# A nanobody at the strand edge of an ArsR regulator

One tyrosine on a strand of the target, an ArsR family transcriptional regulator, offered a nanobody both a ring to lean against and a backbone to hydrogen-bond with. All structures and binding effects described here were computed, and none was tested experimentally.

Target: MIEHPGVEDVSVQQVLEALADPARRKVVHTLAHAASPLSCGSFDLPVGRSTSSHHFTVLRQAGLVRQYYIGTTKMNALRSEELERRFPGLLSAVVAAADAEAHQGGGAARGT

Starting nanobody: EVQLVESGGGLVQAGGSLRLSCAASGFSLSDYQNDWYRQAPGKQRVVVASIIDDDYMVYSNSVKGRFTISRDNAKNTVYLQMNSLKPEDTAVYYCAAIDTSDDDGPTPYWGQGTQVTVSS

Structure prediction before any mutation:
């Protein structure tokens, strides 16, 4: 019932459009560093529940996230191996760029 | 009529193996998340293995490396291969098909259960 596209059916355009949103990049970045599936409540997104649900749907349809249930808890897993096979280096570059932005923001005071 | 029927349970010595089967009728297992749950005496029913799609399986830490979930779509049957069985694996094992299409949360459809007893 939750449907996931085969990564061979996903275009680079779809992946890039899904990652153009800061909230969706935060989800992907968090999953990449956790190296494990996380529940929907594990993400500190500054948006309401319906907007969060939309973001997960966009990520799923772009082949970035797999969703499933453990009991009543909806879980999210990054499809990292599949996407690295389909688009070598793309996901890792986006995660690295997100890391660089975080360090740059955190280090802004150093120039004074 | 929608039905899930488990089989293959029994008594086995520690270190042994069993293969559980769950045959579905009235619907296609491939349209649902398929889970195996177990309930030990006096305990809550807990998930031990799930198949999300053809290529993605999830296991609890207590069974990871010992149990394997699989599905045969032509037979509309999900399996649990249980190896290196321990006395703590003693439980009633339940097959479940999880309807995940509703935003209100998942709706499980349960089988009747099959007893697995592991003697020391």
């Amino acid at each position: 019932m939750i449907e996931h596209p085969g990564v061979e059916d996903v275009s680079v355009q779809q992946v890039l459009e899904a990652l153009a949103d800061p909230a969706r990049r935060k989800v992907v970045h968090t999953l990449a560093h956790a190296a494990s599936p996380l529940s929907c409540g594990s993400f500190d997104l500054p948006v309401g529940r319906s907007t969060s649900s939309h973001h997960f749907t966009v990520l799923r349809q772009a082949g970035l996230v797999r969703q499933y249930y453990i009991g009543t808890t909806k879980m999210n897993a990054l499809r990292s191996e599949e996407l690295e096979r389909r688009f070598p280096g793309l996901l890792s570059a986006v995660v690295a760029a997100a890391d660089a932005e975080a360090h740059q923001g955190g280090g802004a005071a150093r120039g004074t | 009529e929608v039905q899930l029927v488990e089989s293959g349970g029994g008594l086995v010595q520690a270190g042994g193996s069993l293969r559980l089967s769950c045959a579905a009728s009235g619907f296609s297992l491939s349209d649902y998340q398929n889970d195996w749950y177990r309930q030990a005496p006096g305990k809550q029913r807990v998930v031990v293995a799930s198949i999300i799609d053809d290529d993605y399986m999830v296991y609890s830490n207590s069974v990871k490396g010992r149990f394997t979930i699989s599905r045969d779509n032509a037979k509309n049957t999900v399996y649990l291969q249980m190896n290196s069985l321990k006395p703590e694996d003693t439980a009633v094992y339940y097959c479940a098909a999880i309807d995940t299409s509703d935003d209100d949360g998942p709706t499980p459809y349960w089988g009747q259960g099959t007893q697995v007893t592991v003697s020391s």

That tyrosine, target Tyr69, met the binder's CDR1 and CDR3 loops, while CDR2 covered target Arg66 and Tyr68. Numbering is sequential along each chain, not by an antibody scheme, and residues belong to the binder unless assigned to the target.

## CDR2 and CDR3 around the paired tyrosines

The first candidate, p.Thr100Pro + p.Pro106Glu, altered CDR3. Thr100 had touched target Ile2 and Tyr69, hydrogen-bonding to the former's backbone, and Pro106 had rested on target Tyr69 and Thr72. It ranked lower than the start. No reliable pose emerged, perhaps because proline lacks threonine's hydrogen-bond donors.

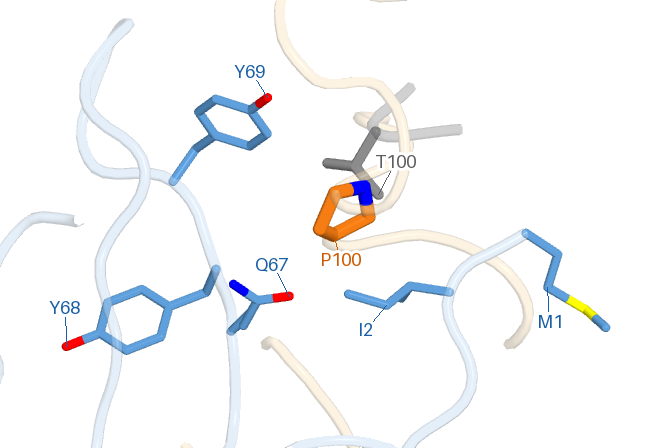
The p.Thr100Pro change, old side chain gray and new orange, with target Ile2 and Tyr69 in blue. The close-ups each come from a single predicted structure, whose polar contacts are dashed; only those that persist from model to model count as bonds in the text.

In p.Tyr56Phe + p.Thr100Val, the same threonine changed along with a CDR2 ring lying against target Arg66 and Tyr68. This better predicted binder became the current lead. The pose shifted: Phe56 kept the ring's contacts, while Val100 met target Glu3 and Gln67 and formed a backbone hydrogen bond to target Lys74. Gln33 gained target Tyr68 and Ile98 gained target Tyr69. The added packing probably outweighed Asp55's new proximity to the like-charged target Glu82.

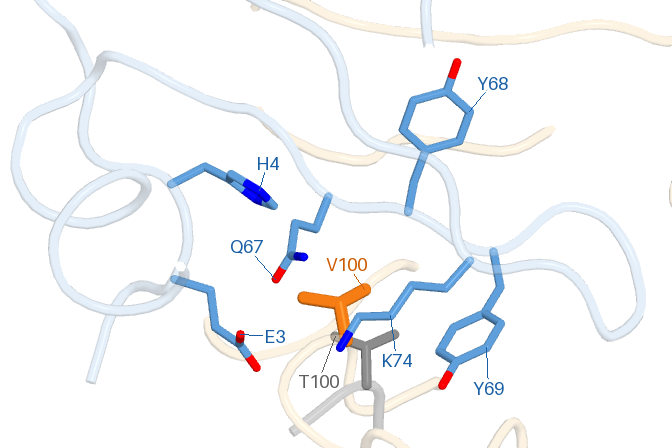
The p.Thr100Val change near target Glu3, Gln67 and Lys74, with the old binder overlaid on the new pose.

Next came p.Ser30Met + p.Gln33Met + p.Phe56Lys + p.Val100Tyr. Ser30 had no regular partner, Gln33 hydrogen-bonded to the backbone of target Tyr69, and the others made the contacts just described. The modelled interaction became much weaker. No dependable pose remained; plausibly the lost bond, a lysine beside target Arg66 or crowding at position 100 contributed.

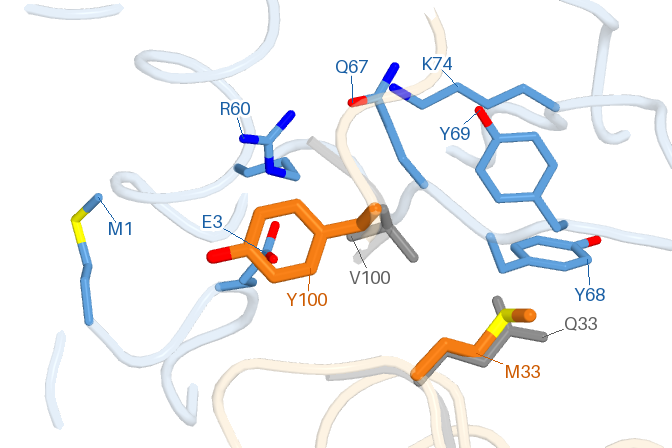
Changes p.Val100Tyr + p.Gln33Met, overlaid on the earlier pose, near target Glu3, Tyr68 and Tyr69.

Candidate p.Gln33Val + p.Phe56Glu replaced residues that both touched target Tyr68. By the model, it was far less likely to bind. Its placement was uncertain, but valine cannot supply glutamine's side-chain hydrogen bond, and glutamate lacks a flat packing face.

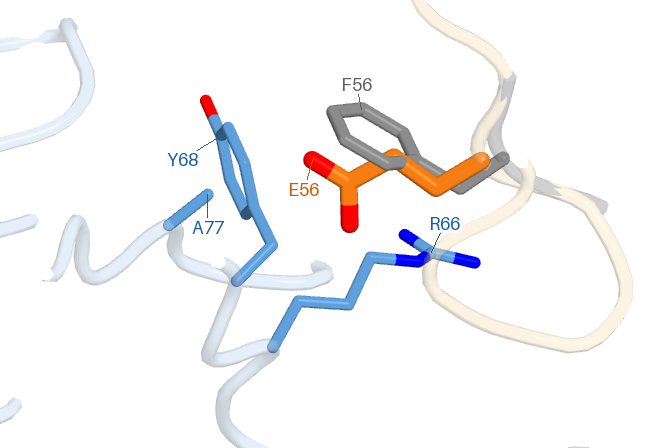
The p.Phe56Glu change, overlaid on the earlier pose, beside target Arg66 and Tyr68.

With p.Val100Leu + p.Ser101Arg, the changes fell on the valine against target Glu3 and Gln67 and a serine grazing target Glu3, Arg60 and Lys74. The result was inferior by the score. Arg101 formed a salt bridge with target Glu3, but Leu100 traded target Gln67 for the tyrosines, and Gly105 lost its backbone bond to target Tyr69. Extra bulk may have displaced the loop.

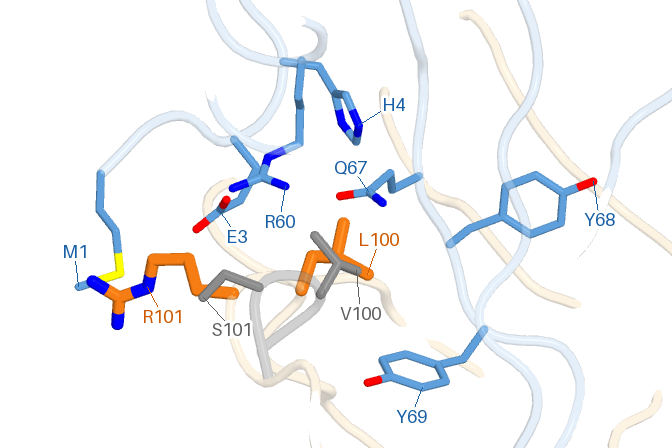
Changes p.Val100Leu + p.Ser101Arg among target Met1, Glu3, Tyr68 and Tyr69.

The pair p.Phe56Tyr + p.Pro106Ala altered the ring on target Arg66 and Tyr68 and the proline on target Tyr69, Gly71 and Thr72. It ranked lower. Tyr56 kept the same partners, whereas Ala106 reached only target Tyr69, suggesting that the proline's packing mattered.

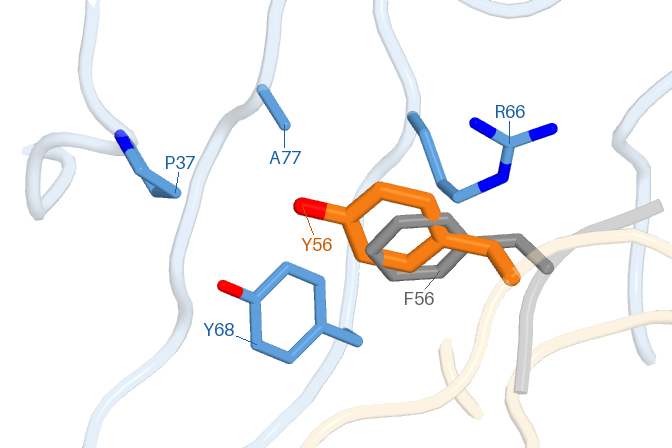
The p.Phe56Tyr change beside target Arg66 and Tyr68.

## The charged flanks and the amino terminus

Before p.Asp53His + p.Asp103Asn, Asp53 formed a salt bridge with target Arg66, and Asp103 formed one with target Lys74 while hydrogen-bonding to target Ser53. The candidate was a much poorer predicted binder. Both bridges gave way to hydrogen bonds, and Gln33 left target Tyr68. Neutral groups apparently substituted badly for complementary charge at one or both sites.

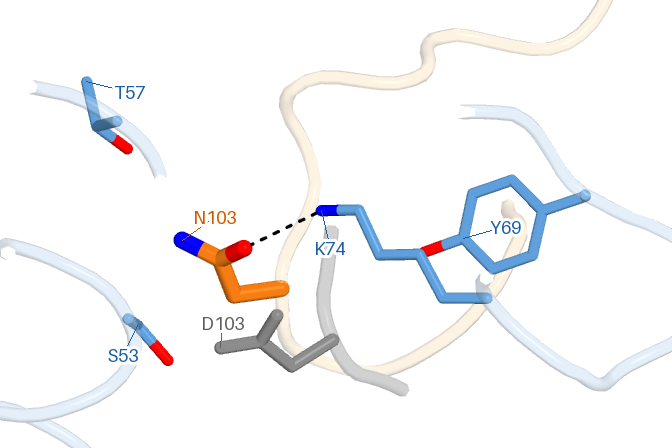
The p.Asp103Asn change near target Ser53 and Lys74.

Candidate p.Val100Ala + p.Ser101Glu revisited the neighbours touching target Glu3. It ranked far lower. The model could not place it reliably; reduced packing and repulsion between glutamates were possible causes.

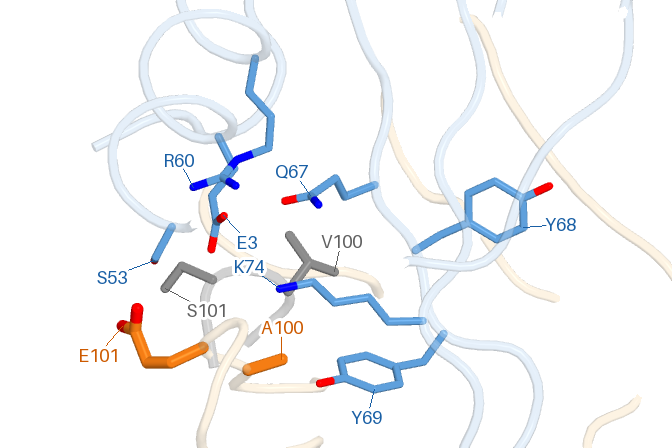
Changes p.Val100Ala + p.Ser101Glu, overlaid on the earlier pose, near target Glu3, Arg60 and Gln67.

In p.Ile98Glu + p.Val100Ala + p.Asp103Lys + p.Asp104Gly, the valine changed together with Ile98, which lay on target Tyr69, Asp104, which brushed it, and Asp103, the partner of target Lys74. Binding became far less likely, by the model. No clear pose survived, conceivably because nonpolar surface was lost and lysine would face lysine.

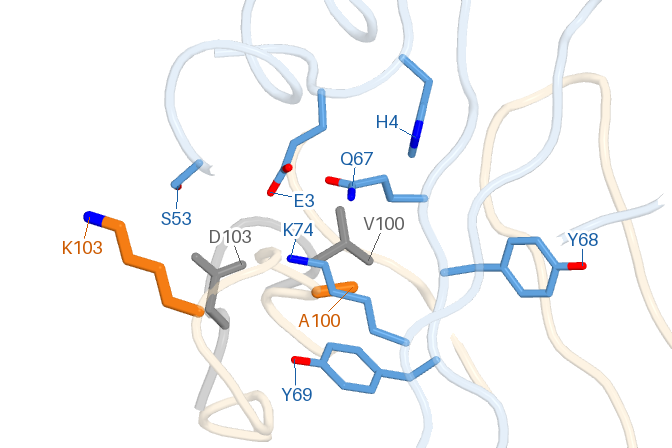
Changes p.Val100Ala + p.Asp103Lys, overlaid on the earlier pose, near target Glu3, Ser53 and Lys74.

The changes p.Asp31Gln + p.Phe56Leu replaced a CDR1 aspartate bonded to the backbone of target Met1 and Ile2, and the ring on target Arg66 and Tyr68. The modelled interaction weakened greatly. The pose was unresolved, though an acid may suit the amino terminus, and leucine cannot stack as a ring does.

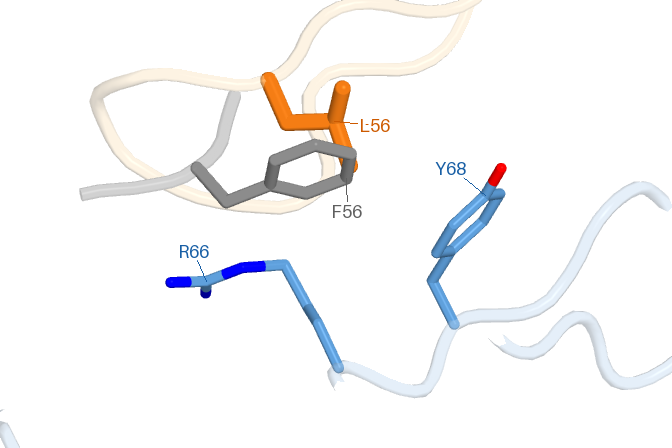
The p.Phe56Leu change beside target Arg66 and Tyr68.

Candidate p.Ser101Tyr + p.Pro106Glu exchanged the serine skimming target Glu3 and the proline against target Tyr69. It was far inferior by the score. Without a trustworthy pose, crowding at 101 and lost packing at 106 remained conjectures.

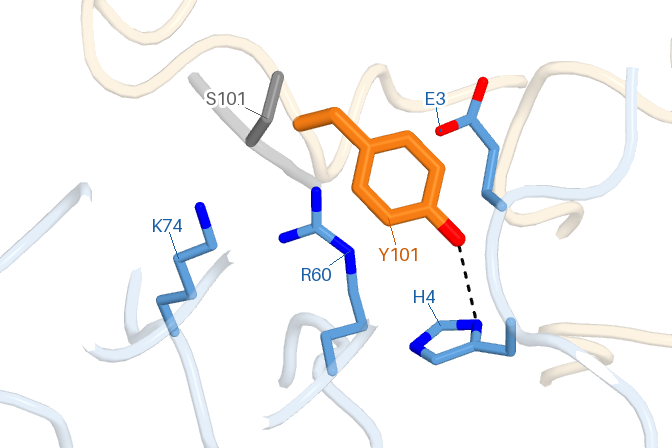
The p.Ser101Tyr change near target Glu3, Arg60 and Lys74.

The set p.Asp53Tyr + p.Asp55Phe + p.Val100Asn + p.Pro106Val involved the acids facing target Arg66 and Glu82, and the CDR3 residues on target Gln67 and Tyr69. A far poorer predicted binder resulted. It found no settled position, possibly because a salt bridge and close packing were disturbed together.

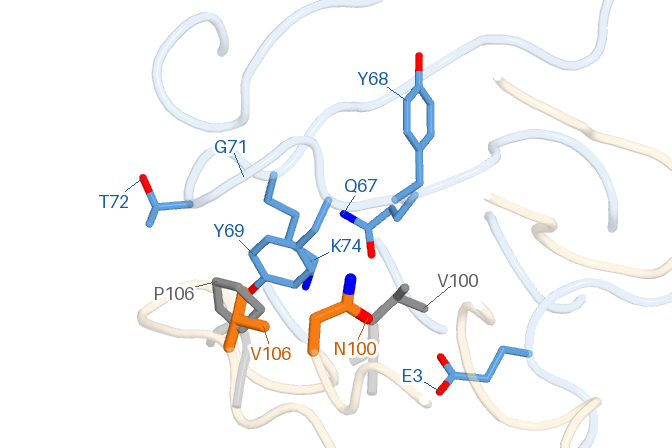
Changes p.Val100Asn + p.Pro106Val, overlaid on the earlier pose, near target Gln67, Tyr69 and Thr72.

## The rim of the interface

In p.Ser101Ala + p.Thr107Tyr, the serine had only glanced off target Glu3, Arg60 and Lys74, and Thr107 had no lasting contact. The candidate ranked higher and became the current lead. Ala101 settled against target Glu3, while Tyr107 stayed unengaged. A small nonpolar group may have fitted better, although an indirect effect of Tyr107 was also possible.

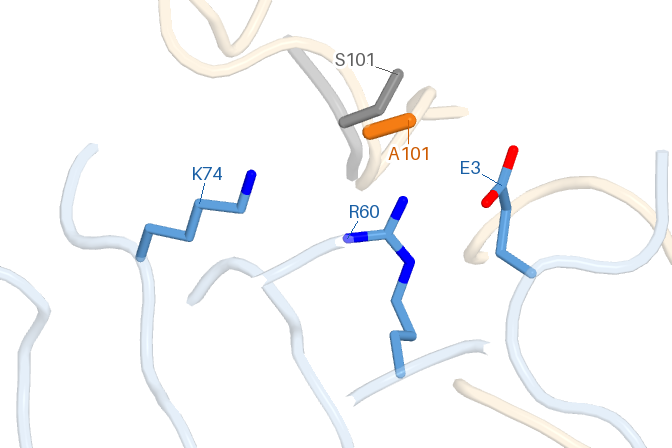
The p.Ser101Ala change near target Glu3, Arg60 and Lys74.

Candidate p.Ser28Thr + p.Asp55Glu + p.Ala101Asp + p.Pro106Glu changed that alanine, the unengaged Ser28, the acid near target Glu82 and the proline on target Tyr69 and Thr72. The modelled interaction grew weaker. Asp101 gained a salt bridge to target Arg60, but Glu55 still faced like charge, Glu106 made no steady contact, and Asp31 lost its bond to target Met1. The losses probably outweighed the bridge.

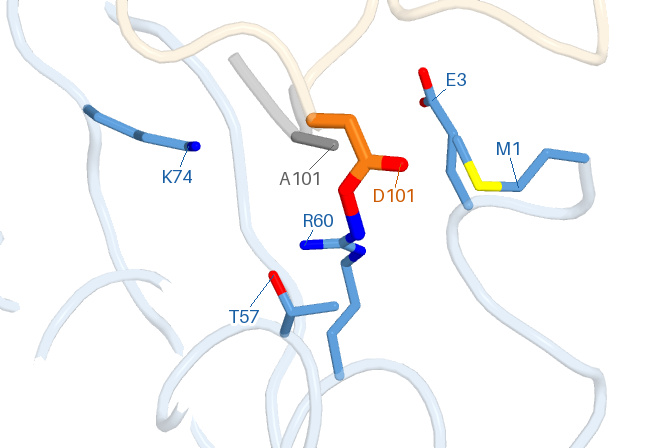
The p.Ala101Asp change near target Glu3 and Arg60.

With p.Asp55Ser + p.Ala101Asp + p.Asp102Ser + p.Pro106Thr, three of those positions changed alongside Asp102, whose backbone bonded to target Tyr69. This candidate was less likely to bind, by the model. Ser102 added a backbone bond to target Lys74, and Asp101 paired with target Arg60 but sat near target Glu3. That repulsion, or packing lost at positions 31, 100 and 106, may have been responsible.

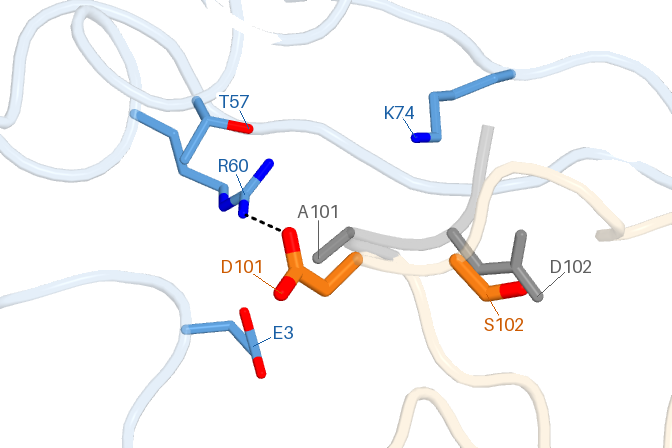
Changes p.Ala101Asp + p.Asp102Ser near target Glu3, Arg60 and Lys74.

Before p.Ser28Thr + p.Asp31Glu + p.Asp55Tyr + p.Asp104Ser, Ser28 was free, Asp31 held target Met1 and Ile2, Asp55 faced target Glu82, and Asp104 now formed a salt bridge with target Arg49. Superior by the score, this became the current lead. Glu31 retained target Met1, Tyr55 grazed target Arg66, and Thr28 and Ser104 had no steady partners. Relief of repulsion at 55 may have helped, but with the bridge and Gly105's backbone bond to target Tyr69 gone, the contacts did not fully explain the gain.

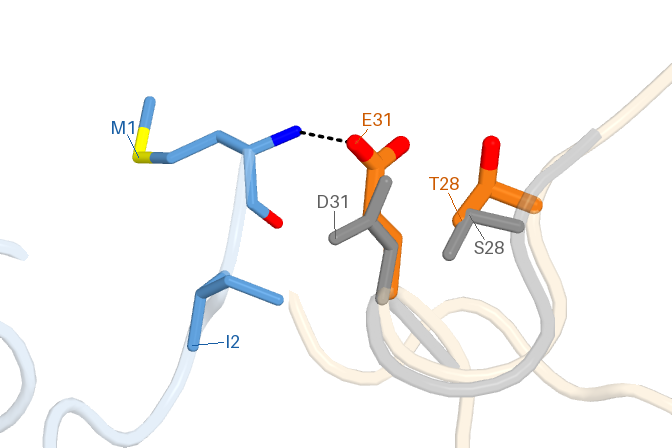
Changes p.Asp31Glu + p.Ser28Thr near target Met1 and Ile2.

## The whole interface

That candidate was the best overall and ranked far higher than the start, with a confidently predicted interface. It carried p.Ser28Thr + p.Asp31Glu + p.Asp55Tyr + p.Tyr56Phe + p.Thr100Val + p.Ser101Ala + p.Asp104Ser + p.Thr107Tyr.

Final nanobody: EVQLVESGGGLVQAGGSLRLSCAASGFTLSEYQNDWYRQAPGKQRVVVASIIDDYFMVYSNSVKGRFTISRDNAKNTVYLQMNSLKPEDTAVYYCAAIDVADDSGPYPYWGQGTQVTVSS

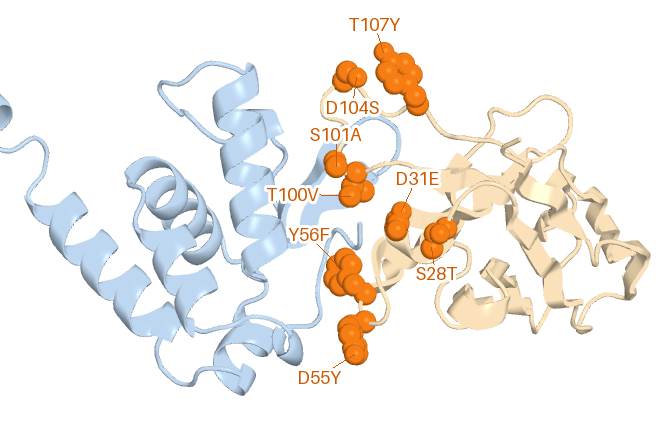
The final complex, target pale blue and binder pale orange, with side chains differing from the start as orange spheres.

Because changes always came in groups, individual preferences remained inferences. The predictions favored Ile52 and an aromatic Phe56 over target Arg66 and Tyr68, with the hydrogen-bonding Gln33 and nonpolar Ile98 and Pro106 around target Tyr69. They also favored compact valine at 100, small alanine at 101, and acids at 31, 53 and 103, facing target Met1, Arg66 and Lys74 respectively. Candidates fared worse in the model when they lost those acids, the ring at 56, Gln33, Val100 or Pro106, or put bulk or charge at 101. An acid at 55, beside target Glu82, also seemed best avoided.